# Side-chain changes in a minibinder against an adenine-specific DNA methyltransferase

The binder covered a mixed surface of a site-specific, adenine-specific DNA methyltransferase: strands bearing aromatic side chains, flanked by helices and loops rich in aspartate and arginine. The 65-residue minibinder met this surface with two helices and the loop after the second. All structures and outcomes were computed rather than measured, so every effect on binding is a prediction.

Target sequence: MSYLGSKAASGVYQRIIAEMPPHDTYIETHLGGGAVMLRKPPARHNWGIDIDPETVEAFNQGNPDFLDRLADTLFIDVGDAVEFLRCFDYASAGRVLIYSDPPYLHETRSSSARYRHEYTVGDHYRLLGLLCSMPENVSVIVSGYPSSVYDNALPGWRSKEFQAMTRGGVRTEKIWMNYPEGGRVLARVRR

Starting binder sequence: MSEENQKYARKAADRLERLRRKIRREGLDLSLEEIKSNMIPAGLKSEELKRIIREQIEEFYASIR

Predicted starting complex, target first:
Amino acid sequence: MSYLGSKAASGVYQRIIAEMPPHDTYIETHLGGGAVMLRKPPARHNWGIDIDPETVEAFNQGNPDFLDRLADTLFIDVGDAVEFLRCFDYASAGRVLIYSDPPYLHETRSSSARYRHEYTVGDHYRLLGLLCSMPENVSVIVSGYPSSVYDNALPGWRSKEFQAMTRGGVRTEKIWMNYPEGGRVLARVRR
Amino acid sequence: MSEENQKYARKAADRLERLRRKIRREGLDLSLEEIKSNMIPAGLKSEELKRIIREQIEEFYASIR
């Protein structure tokens, strides 16, 4: 059975990229196959993080031209999303965009299970709490399925739902954003 | 040097080899400070990793002059 489980297969990446505000630094905390990373216009500095070393290896082996094109400005690493975000210096990174697509509560892979883990409800809260604490130069997009956990954990965040076609049928995708439509607006109105 | 630092050193070396090919392919004339600015992003906090990467960049720059 051929299964297209990435954002690329469902066409979701176009919808996510269309919401992105201007940014100097891009951080993708749950890289996966990198559908969004590979298709968005690159920022000045680009970080791709995934907890699973096999996923990172597959990304690097599958995308040599991308790695060559961004030789000095692409940083792909194995790591925990929360730990990476906690240790990052936002104050000096210009405008930052974080895209987080954490595993929904039901996802588990058996290979390399020792180095990759499911997200518990507590793991989700830890991530979302950190994302809510970001300074004003940081814009965040979180994607997933509709969830009251996420709605409650991201109070005041803007959200959009859209339908995505999968092999299992149509699924509702949801994104949450901590910035206004069109990005953070500079005050230039004098009329 | 710890195994973690050795991993990061290898990653930086890999990126520098890709950069060498990019410079040759595109005829780029990058200064040492431009390479440092690109390769050591402001968001990186670890001073030890910055030092390791910075040393590799300086060696690389000397090799392309």
């Amino acid at each position: 059975m051929s299964y297209l489980g990435s954002k690329a297969a469902s066409g979701v990446y176009q919808r996510i990229i269309a919401e992105m505000p201007p940014h100097d630094t891009y951080i993708e905390t749950h890289l996966g196959g990198g559908a969004v990373m590979l298709r968005k216009p690159p920022a000045r500095h680009n970080w791709g993080i995934d907890i699973d070393p096999e996923t990172v290896e597959a990304f690097n082996q599958g995308n040599p031209d991308f790695l060559d094109r961004l030789a000095d400005t692409l940083f792909i690493d194995v790591g925990d999303a929360v730990e990476f975000l906690r240790c990052f210096d936002y104050a000096s990174a210009g405008r930052v965009l974080i895209y987080s697509d954490p595993p929904y509560l039901h996802e588990t892979r058996s290979s390399s299970a020792r180095y990759r883990h499911e997200y518990t409800v507590g793991d989700h809260y830890r991530l979302l709490g950190l994302l809510c604490s970001m300074p004003e130069n940081v814009s965040v997009i979180v994607s997933g399925y509709p969830s009251s956990v996420y709605d409650n954990a991201l109070p005041g965040w803007r959200s959009k739902e859209f339908q995505a076609m999968t092999r299992g049928g149509v699924r509702t995708e949801k994104i949450w954003m901590n910035y206004p439509e069109g990005g953070r607006v500079l005050a230039r109105v004098r009329r | 040097m710890s195994e973690e630092n050795q991993k990061y050193a290898r990653k930086a070396a890999d990126r520098l080899e890709r950069l060498r090919r990019k410079i040759r392919r595109e005829g780029l004339d990058l200064s040492l400070e431009e390479i440092k600015s690109n390769m050591i992003p402001a968001g990186l906090k670890s001073e030890e990793l910055k030092r390791i990467i910075r040393e590799q960049i300086e060696e690389f720059y000397a090799s392309i002059r």

Binder helix 1 ran along target D68, D72, F75 and D77, and helix 2 lay against target R44, H45, D72 and T73. The following loop reached target W47 and the stretch from C87 to S92. Each variant was compared with its parent, the best design up to that point. All changes were made in the binder.

## 1. Position 11

The change was K to N at position 11, in helix 1, where the lysine formed a salt bridge with target D77. In this variant, predicted recognition of the target was intact, though not improved, and the parent was kept. N11 only grazed target F75 and I76, while binder R15 and M39 gained hydrogen bonds to the target backbone. The salt bridge appeared dispensable, perhaps because exposed ion pairs compete with water.

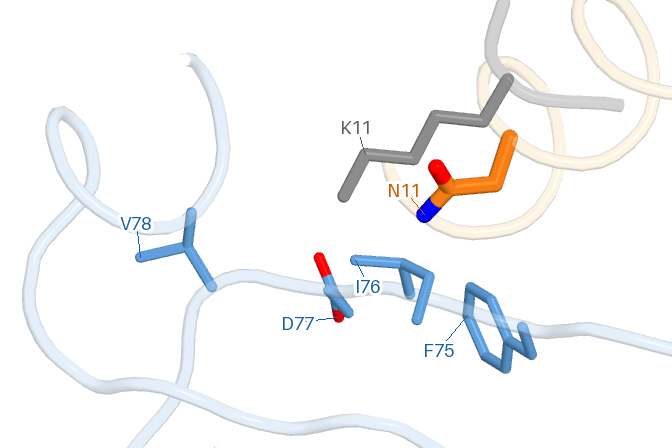
K to N at position 11, with the old side chain in gray, the new one in orange, and target F75, I76, D77 and V78 in blue. The close-ups each come from a single predicted structure, whose polar contacts are dashed; some don't hold up in repeat predictions, and the text doesn't count them.

## 2. Position 45

The change was K to A at position 45, a loop site that rested against target C87, F88 and D89. The model indicated that this probably improved binding, and the variant became the parent. A45 made only faint contact with target C87, but the loop shifted: binder A42 moved from target S92 to A93, and binder G43 took over the hydrogen bond to S92. The lysine had formed no salt bridge, so removing it may have relieved the cost of confining an unpaired charge.

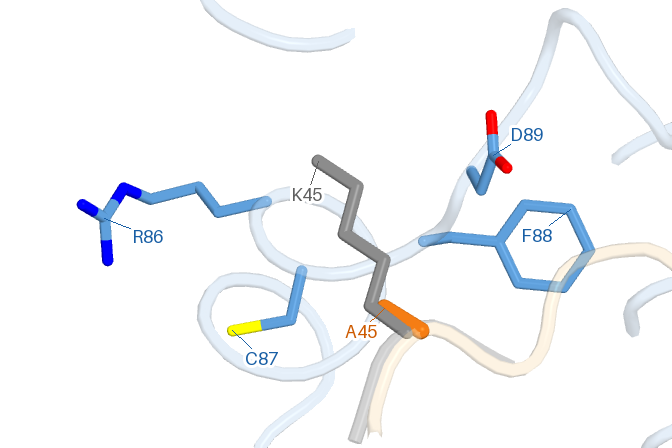
K to A at position 45, beside target R86, C87, F88 and D89.

## 3. Positions 37, 39 and 42

This variant combined S to M at position 37, M to G at 39 and A to S at 42. In helix 2, S37 had hydrogen-bonded to target R44 and H45, and M39 had leaned on target D72. In the loop, A42 had touched target A93. Computed scoring placed the variant far below the parent, and it was discarded. No reliable pose emerged. Glycine may have loosened the helix, but the three effects could not be separated.

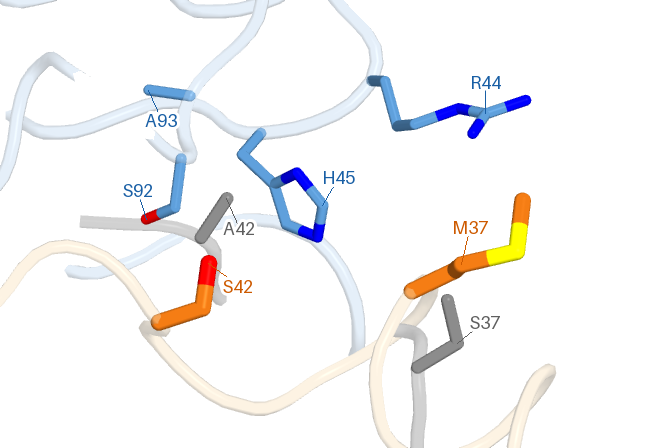
A to S at position 42 and S to M at 37, with target R44, H45, S92 and A93.

## 4. Positions 8, 37 and 39

The changes were Y to Q at position 8, S to T at 37 and M to Q at 39. Y8, in helix 1, had hydrogen-bonded to target D77, while S37 engaged target R44 and H45 and M39 lay on target D72. Versus the parent, the variant was predicted to be a much weaker binder and was dropped. Its placement on the target was uncertain. Replacing both an aromatic ring and a methionine with polar amides may have removed useful packing.

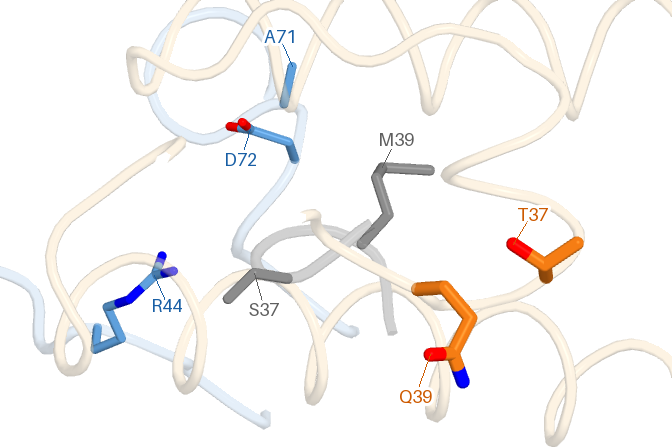
S to T at position 37 and M to Q at 39, overlaid on the parent's pose near target R44, A71 and D72.

## 5. Positions 22, 31 and 38

The changes were K to R at position 22, S to T at 31 and N to R at 38. K22, in helix 1, had bonded to the backbone of target R69 and paired with D72, and loop residue S31 had no lasting contact. N38, in helix 2, had hydrogen-bonded to target R44, H45 and D72 while lying against T73. The modelled association was weaker than in the parent, which was retained.

R22 kept only the backbone bond, and T31 stayed clear of the target. R38 formed a salt bridge with target D72 but lost the bond to R44. An amide can both donate and accept hydrogen bonds, so it plausibly suited this site between opposite charges better than arginine did.

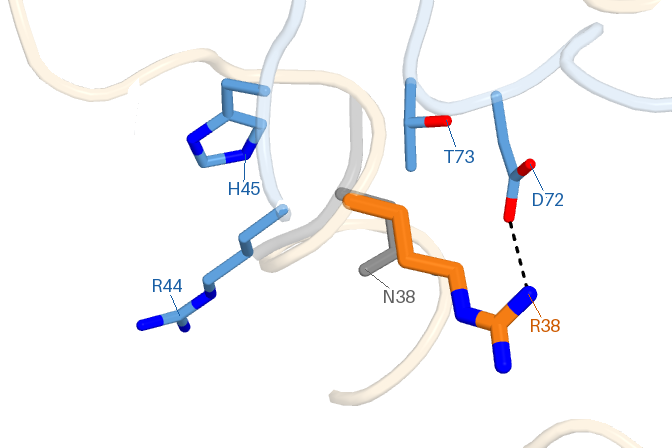
N to R at position 38, among target R44, H45, D72 and T73.

## 6. Position 11

K to N at position 11 was tested again, now with A45 present, and again replaced a salt bridge to target D77. Predicted recognition of the target was essentially unchanged, and the parent stayed. Here N11 hydrogen-bonded to the backbone of target I76, and binder K7 reached the backbone of target V78. These bonds to the strand may have offset the lost ion pair.

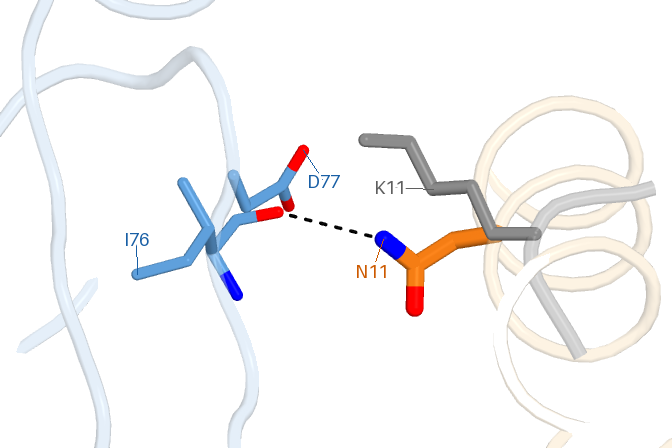
K to N at position 11, next to target I76 and D77.

## 7. Positions 19, 38 and 43

This variant carried L to M at position 19, N to Q at 38 and G to K at 43. L19, in helix 1, had rested on target D72, and N38 had linked target R44 and D72. The backbone of loop residue G43 had bonded to target D89 and S92. According to the model, the changes probably impaired binding severely, and they were rejected. No dependable complex was obtained. The longer amide may have overshot its partners, or lysine may have crowded the loop.

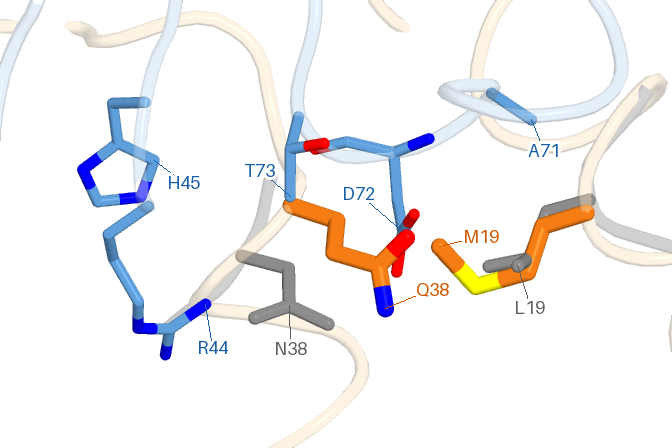
N to Q at position 38 and L to M at 19, overlaid on the parent's pose with target R44, H45, A71, D72 and T73.

## 8. Positions 21, 22 and 42

The changes were R to K at position 21, K to M at 22 and A to K at 42. In helix 1, R21 and K22 had formed salt bridges with target D68 and D72, respectively, and A42 had sat against target A93. The prediction placed the variant well below the parent, so it was set aside. The model found no settled pose. Lost charge pairing and added bulk in the loop were both possible causes.

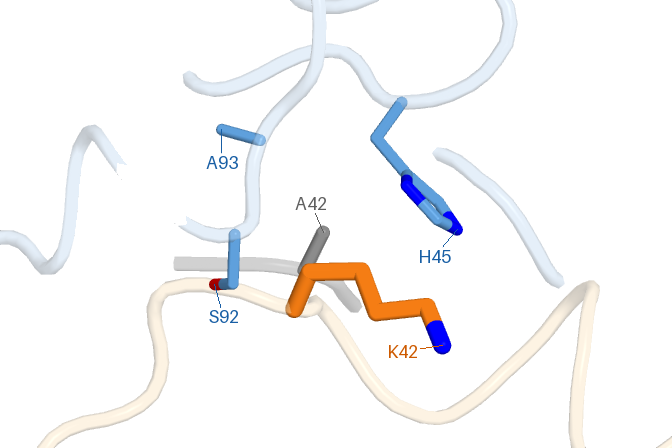
A to K at position 42, overlaid on the parent's pose near target H45, S92 and A93.

## 9. Positions 8, 11 and 43

The changes were Y to W at position 8, K to T at 11 and G to A at 43. Y8 and K11 had both engaged target D77, and G43 had bonded to target D89 and S92. Versus the parent, this was expected to be a far weaker binder, and it was not kept. It could not be positioned with confidence. Glycine permits backbone angles that disfavor other residues, so even a methyl group at 43 may have been disruptive, although that change was not isolated.

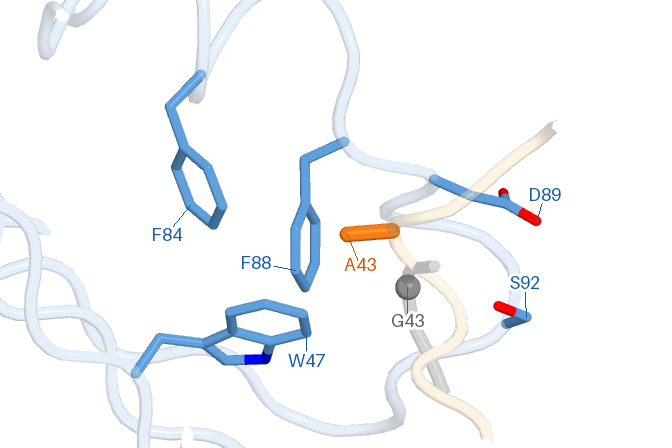
G to A at position 43, overlaid on the parent's pose with target W47, F84, F88, D89 and S92.

## 10. Positions 15, 18 and 38

This variant combined R to K at position 15, R to W at 18 and N to E at 38. In helix 1, R15 had lain on target F75, and R18 had touched target L67 and A71 and paired with D68. N38 had bonded to target R44, H45 and D72. The computed association was much weaker than in the parent, and the variant was abandoned. No trustworthy pose resulted. Removing a positive charge near target D68 and adding a negative one near D72 probably suited this acidic patch poorly.

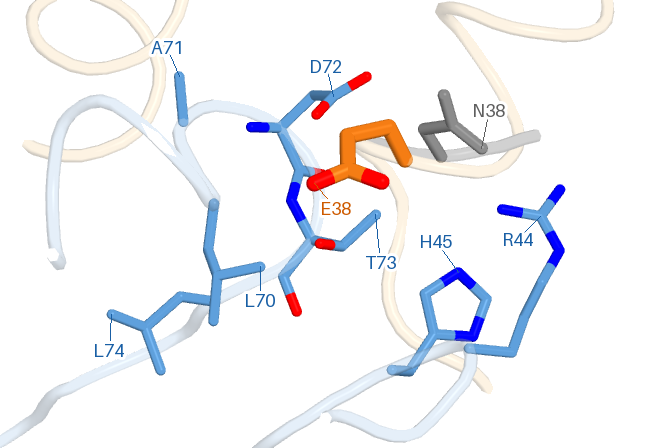
N to E at position 38, overlaid on the parent's pose near target R44, H45, D72 and T73.

## 11. Positions 7, 11 and 22

The changes, all in helix 1, were K to R at position 7, K to N at 11 and K to R at 22. K7 and K11 had formed salt bridges with target D77, and K22 had contacted target R69 and D72. Predicted recognition of the target was better, and all three changes were carried forward.

R7 kept the salt bridge and also packed against target D77. N11 lay on target F75 and bonded to the backbone of I76. R22 held target R69 but no longer paired with D72, and binder Y8 lost its bond to target D77. Since N11 alone had been neutral, the gain probably needed one or both arginines, whose broad guanidinium groups offer more contact surface than lysine's amine.

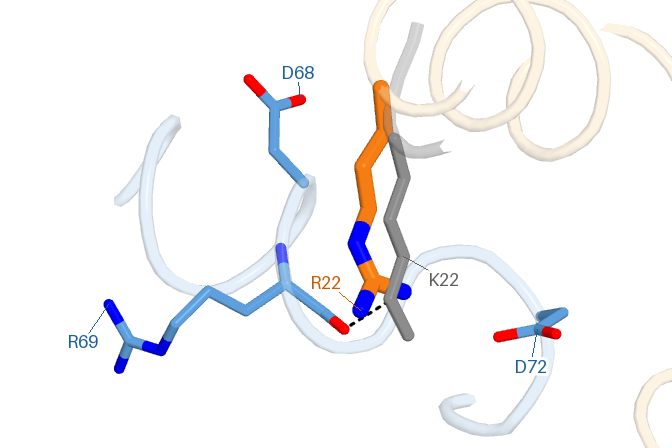
K to R at position 22, with target D68, R69 and D72.

## 12. Positions 7, 37 and 45

The changes were R to K at position 7, S to E at 37 and A to K at 45. R7 had packed and paired with target D77, S37 had bonded to target R44 and H45, and A45 had brushed target C87 and D89. In the model, the combination probably impaired binding, and the parent was retained.

E37 gained a salt bridge with target R44, and K45 lay against target C87 and D89. K7 kept its ion pair without the packing, and binder N11 lost its bond to target I76. The result fitted the earlier benefit of removing K45, though the other changes may have contributed.

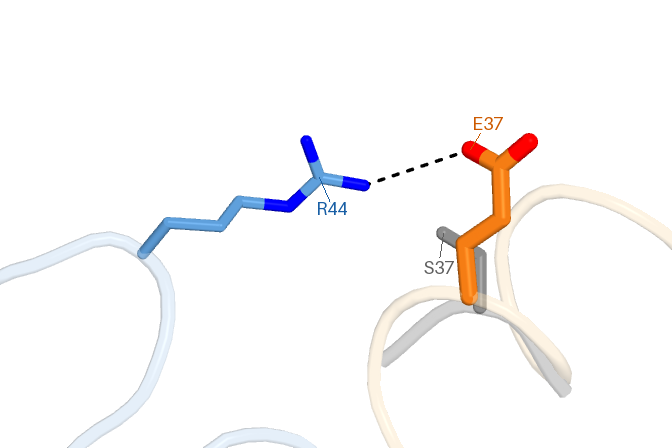
S to E at position 37, facing target R44.

## 13. Positions 11, 38 and 39

This variant carried N to S at position 11, N to S at 38 and M to Q at 39. N11 had engaged target F75 and I76, N38 had bonded to target R44, H45 and D72, and M39 had both packed on and backbone-bonded to D72. Computed scoring put it far below the parent, and it was discarded.

S11 and Q39 scarcely reached the target, and S38 touched target D72 without hydrogen bonding. Binder L19, S37 and A42 also lost contacts. The serines were probably too short to replace the amides.

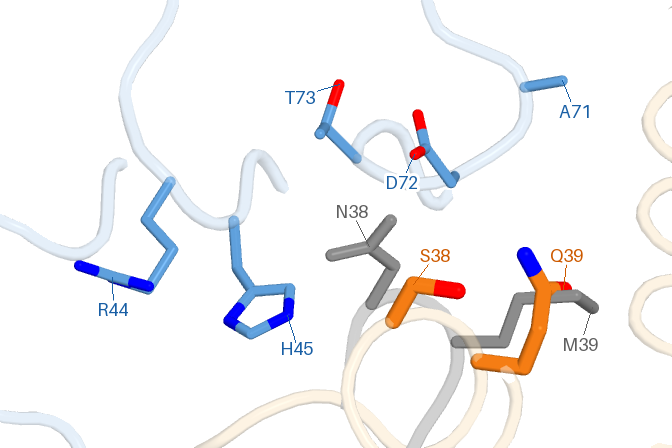
N to S at position 38 and M to Q at 39, with target R44, H45, A71, D72 and T73.

## 14. Positions 8, 19 and 30

The changes were Y to W at position 8, L to Y at 19 and L to Y at 30. Y8 had rested on target F75 and L19 on target D72, which loop residue L30 only skimmed. Versus the parent, the variant was predicted to be the weaker binder and was dropped.

W8 packed against target W47 and bonded to D77, Y19 stayed on target D72, and Y30 made no persistent contact. Binder M39 lost its backbone bond to target D72, and binder R22 its packing on target R69. With both gains and losses, the contacts did not clearly explain the decline.

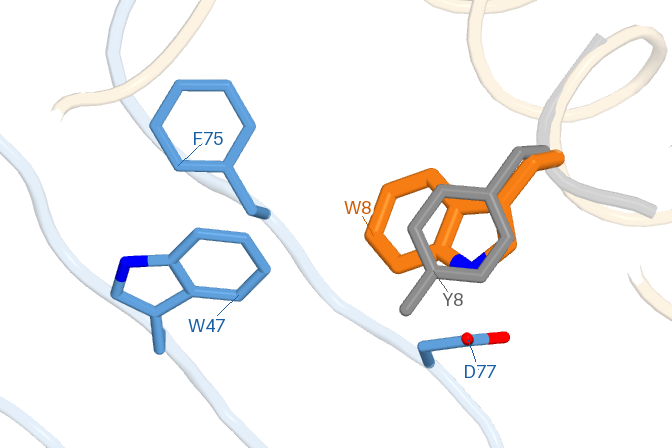
Y to W at position 8, near target W47, F75 and D77.

## 15. Position 15

The change was R to I at position 15, where arginine in this parent hydrogen-bonded to the backbone of target A71, D72 and L74. The modelled association was far weaker than in the parent, so R15 was kept.

I15 packed against target D72 and F75 but could not donate side-chain hydrogen bonds. Binder R22 and S37 lost bonds to target R69 and R44, respectively, and new bonds from binder R7, N11 and R18 did not compensate. This single change suggested that the guanidinium group anchored helix 1 to the target loop's carbonyl oxygens.

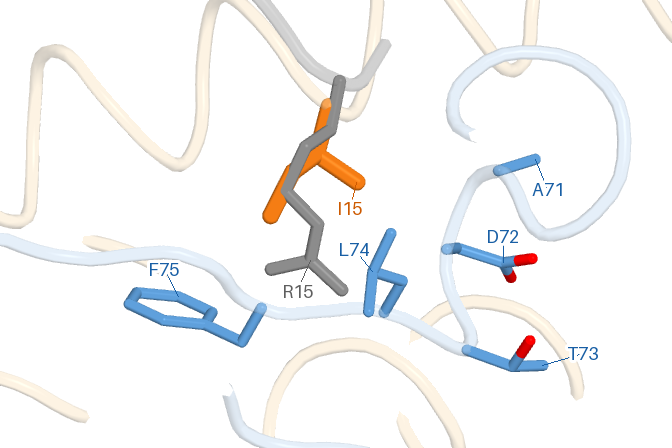
R to I at position 15, against target A71, D72, T73, L74 and F75.

## 16. Positions 38, 39 and 43

The changes were N to Q at position 38, M to Y at 39 and G to W at 43. N38 had bonded to target R44, H45 and D72, M39 had engaged D72, and the G43 backbone had bonded to target D89. Predicted recognition of the target was much poorer, and the variant was rejected. Its binding mode was unresolved. Each change enlarged a residue close to the target, making crowding a plausible cause.

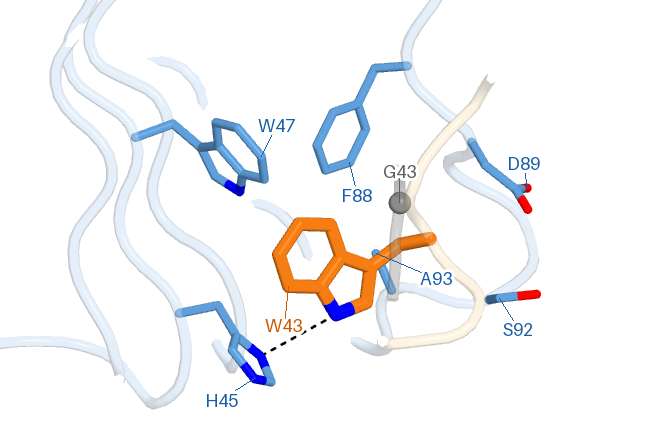
G to W at position 43, with target H45, W47, F88, D89, S92 and A93.

## 17. Positions 37, 41 and 45

This variant combined S to E at position 37, P to G at 41 and A to Q at 45. S37 had bonded to target R44 and H45, loop residue P41 had lain on target H45 and W47, and A45 had brushed target C87 and D89. The model indicated that the changes probably improved binding greatly, and all were adopted.

Q45 hydrogen-bonded to the backbone of target C87 and F88 and packed along C87 to D89. E37 and G41 made only marginal contacts, while binder A42 settled against target H45 and A93. Glutamine may have supplied lysine's reach without its charge, and glycine may have let the loop adjust, but neither was tested alone.

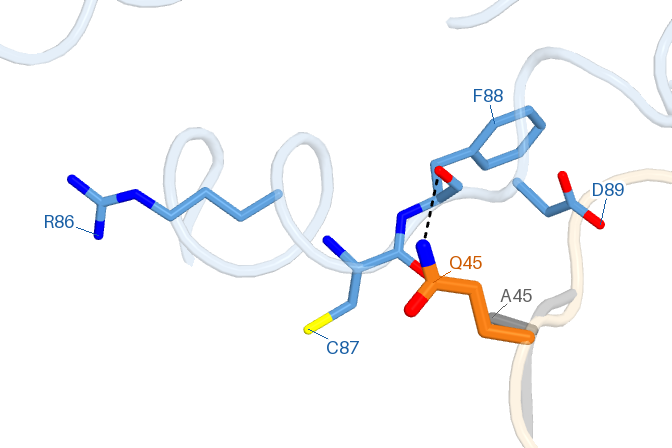
A to Q at position 45, beside target R86, C87, F88 and D89.

## The best design and what the target favored

Variant 17 was the best overall, with a confidently modelled interface and predicted binding far better than at the start. It differed from the starting binder by R7, N11, R22, E37, G41 and Q45.

Final binder sequence: MSEENQRYARNAADRLERLRRRIRREGLDLSLEEIKENMIGAGLQSEELKRIIREQIEEFYASIR

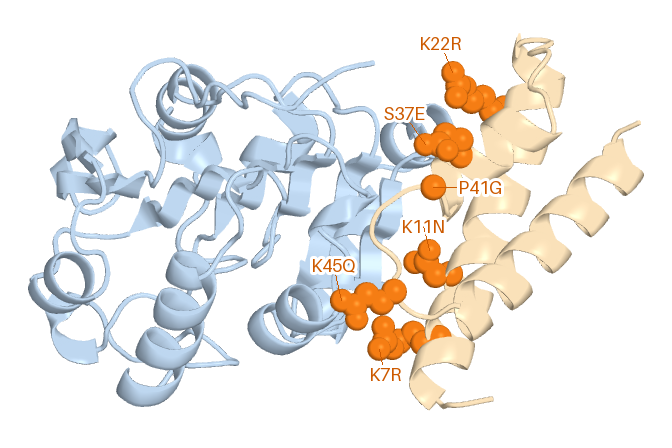
The final complex, with the target in pale blue, the binder in pale orange and side chains that differ from the start as orange spheres.

Along helix 1, the predictions favored arginines that met the target's acidic side chains and exposed backbone. The clearest case was binder R15, bonded to target A71, D72 and L74. Binder R7 engaged target D77 and V78, R18 and R21 paired with target D68, and R22 held target R69. Binder Y8 and N11 covered target F75, although position 11 served about equally well with lysine or asparagine when changed alone.

In helix 2 and the loop, the predictions favored binder N38 and M39 against target D72, a small A42, and G43 against target D89 and S92. Every variant that replaced one of these fared worse, though always with other changes present. Position 45 did best with an uncharged residue, and the top design used glutamine there to reach the backbone of target C87 and F88.

The predictions argued against a hydrophobic residue at 15, lysine at 45, bulk at 42 or 43, and a change of length or charge at 38. New salt bridges alone did not ensure a gain, and the best design relied extensively on hydrogen bonds to the target backbone.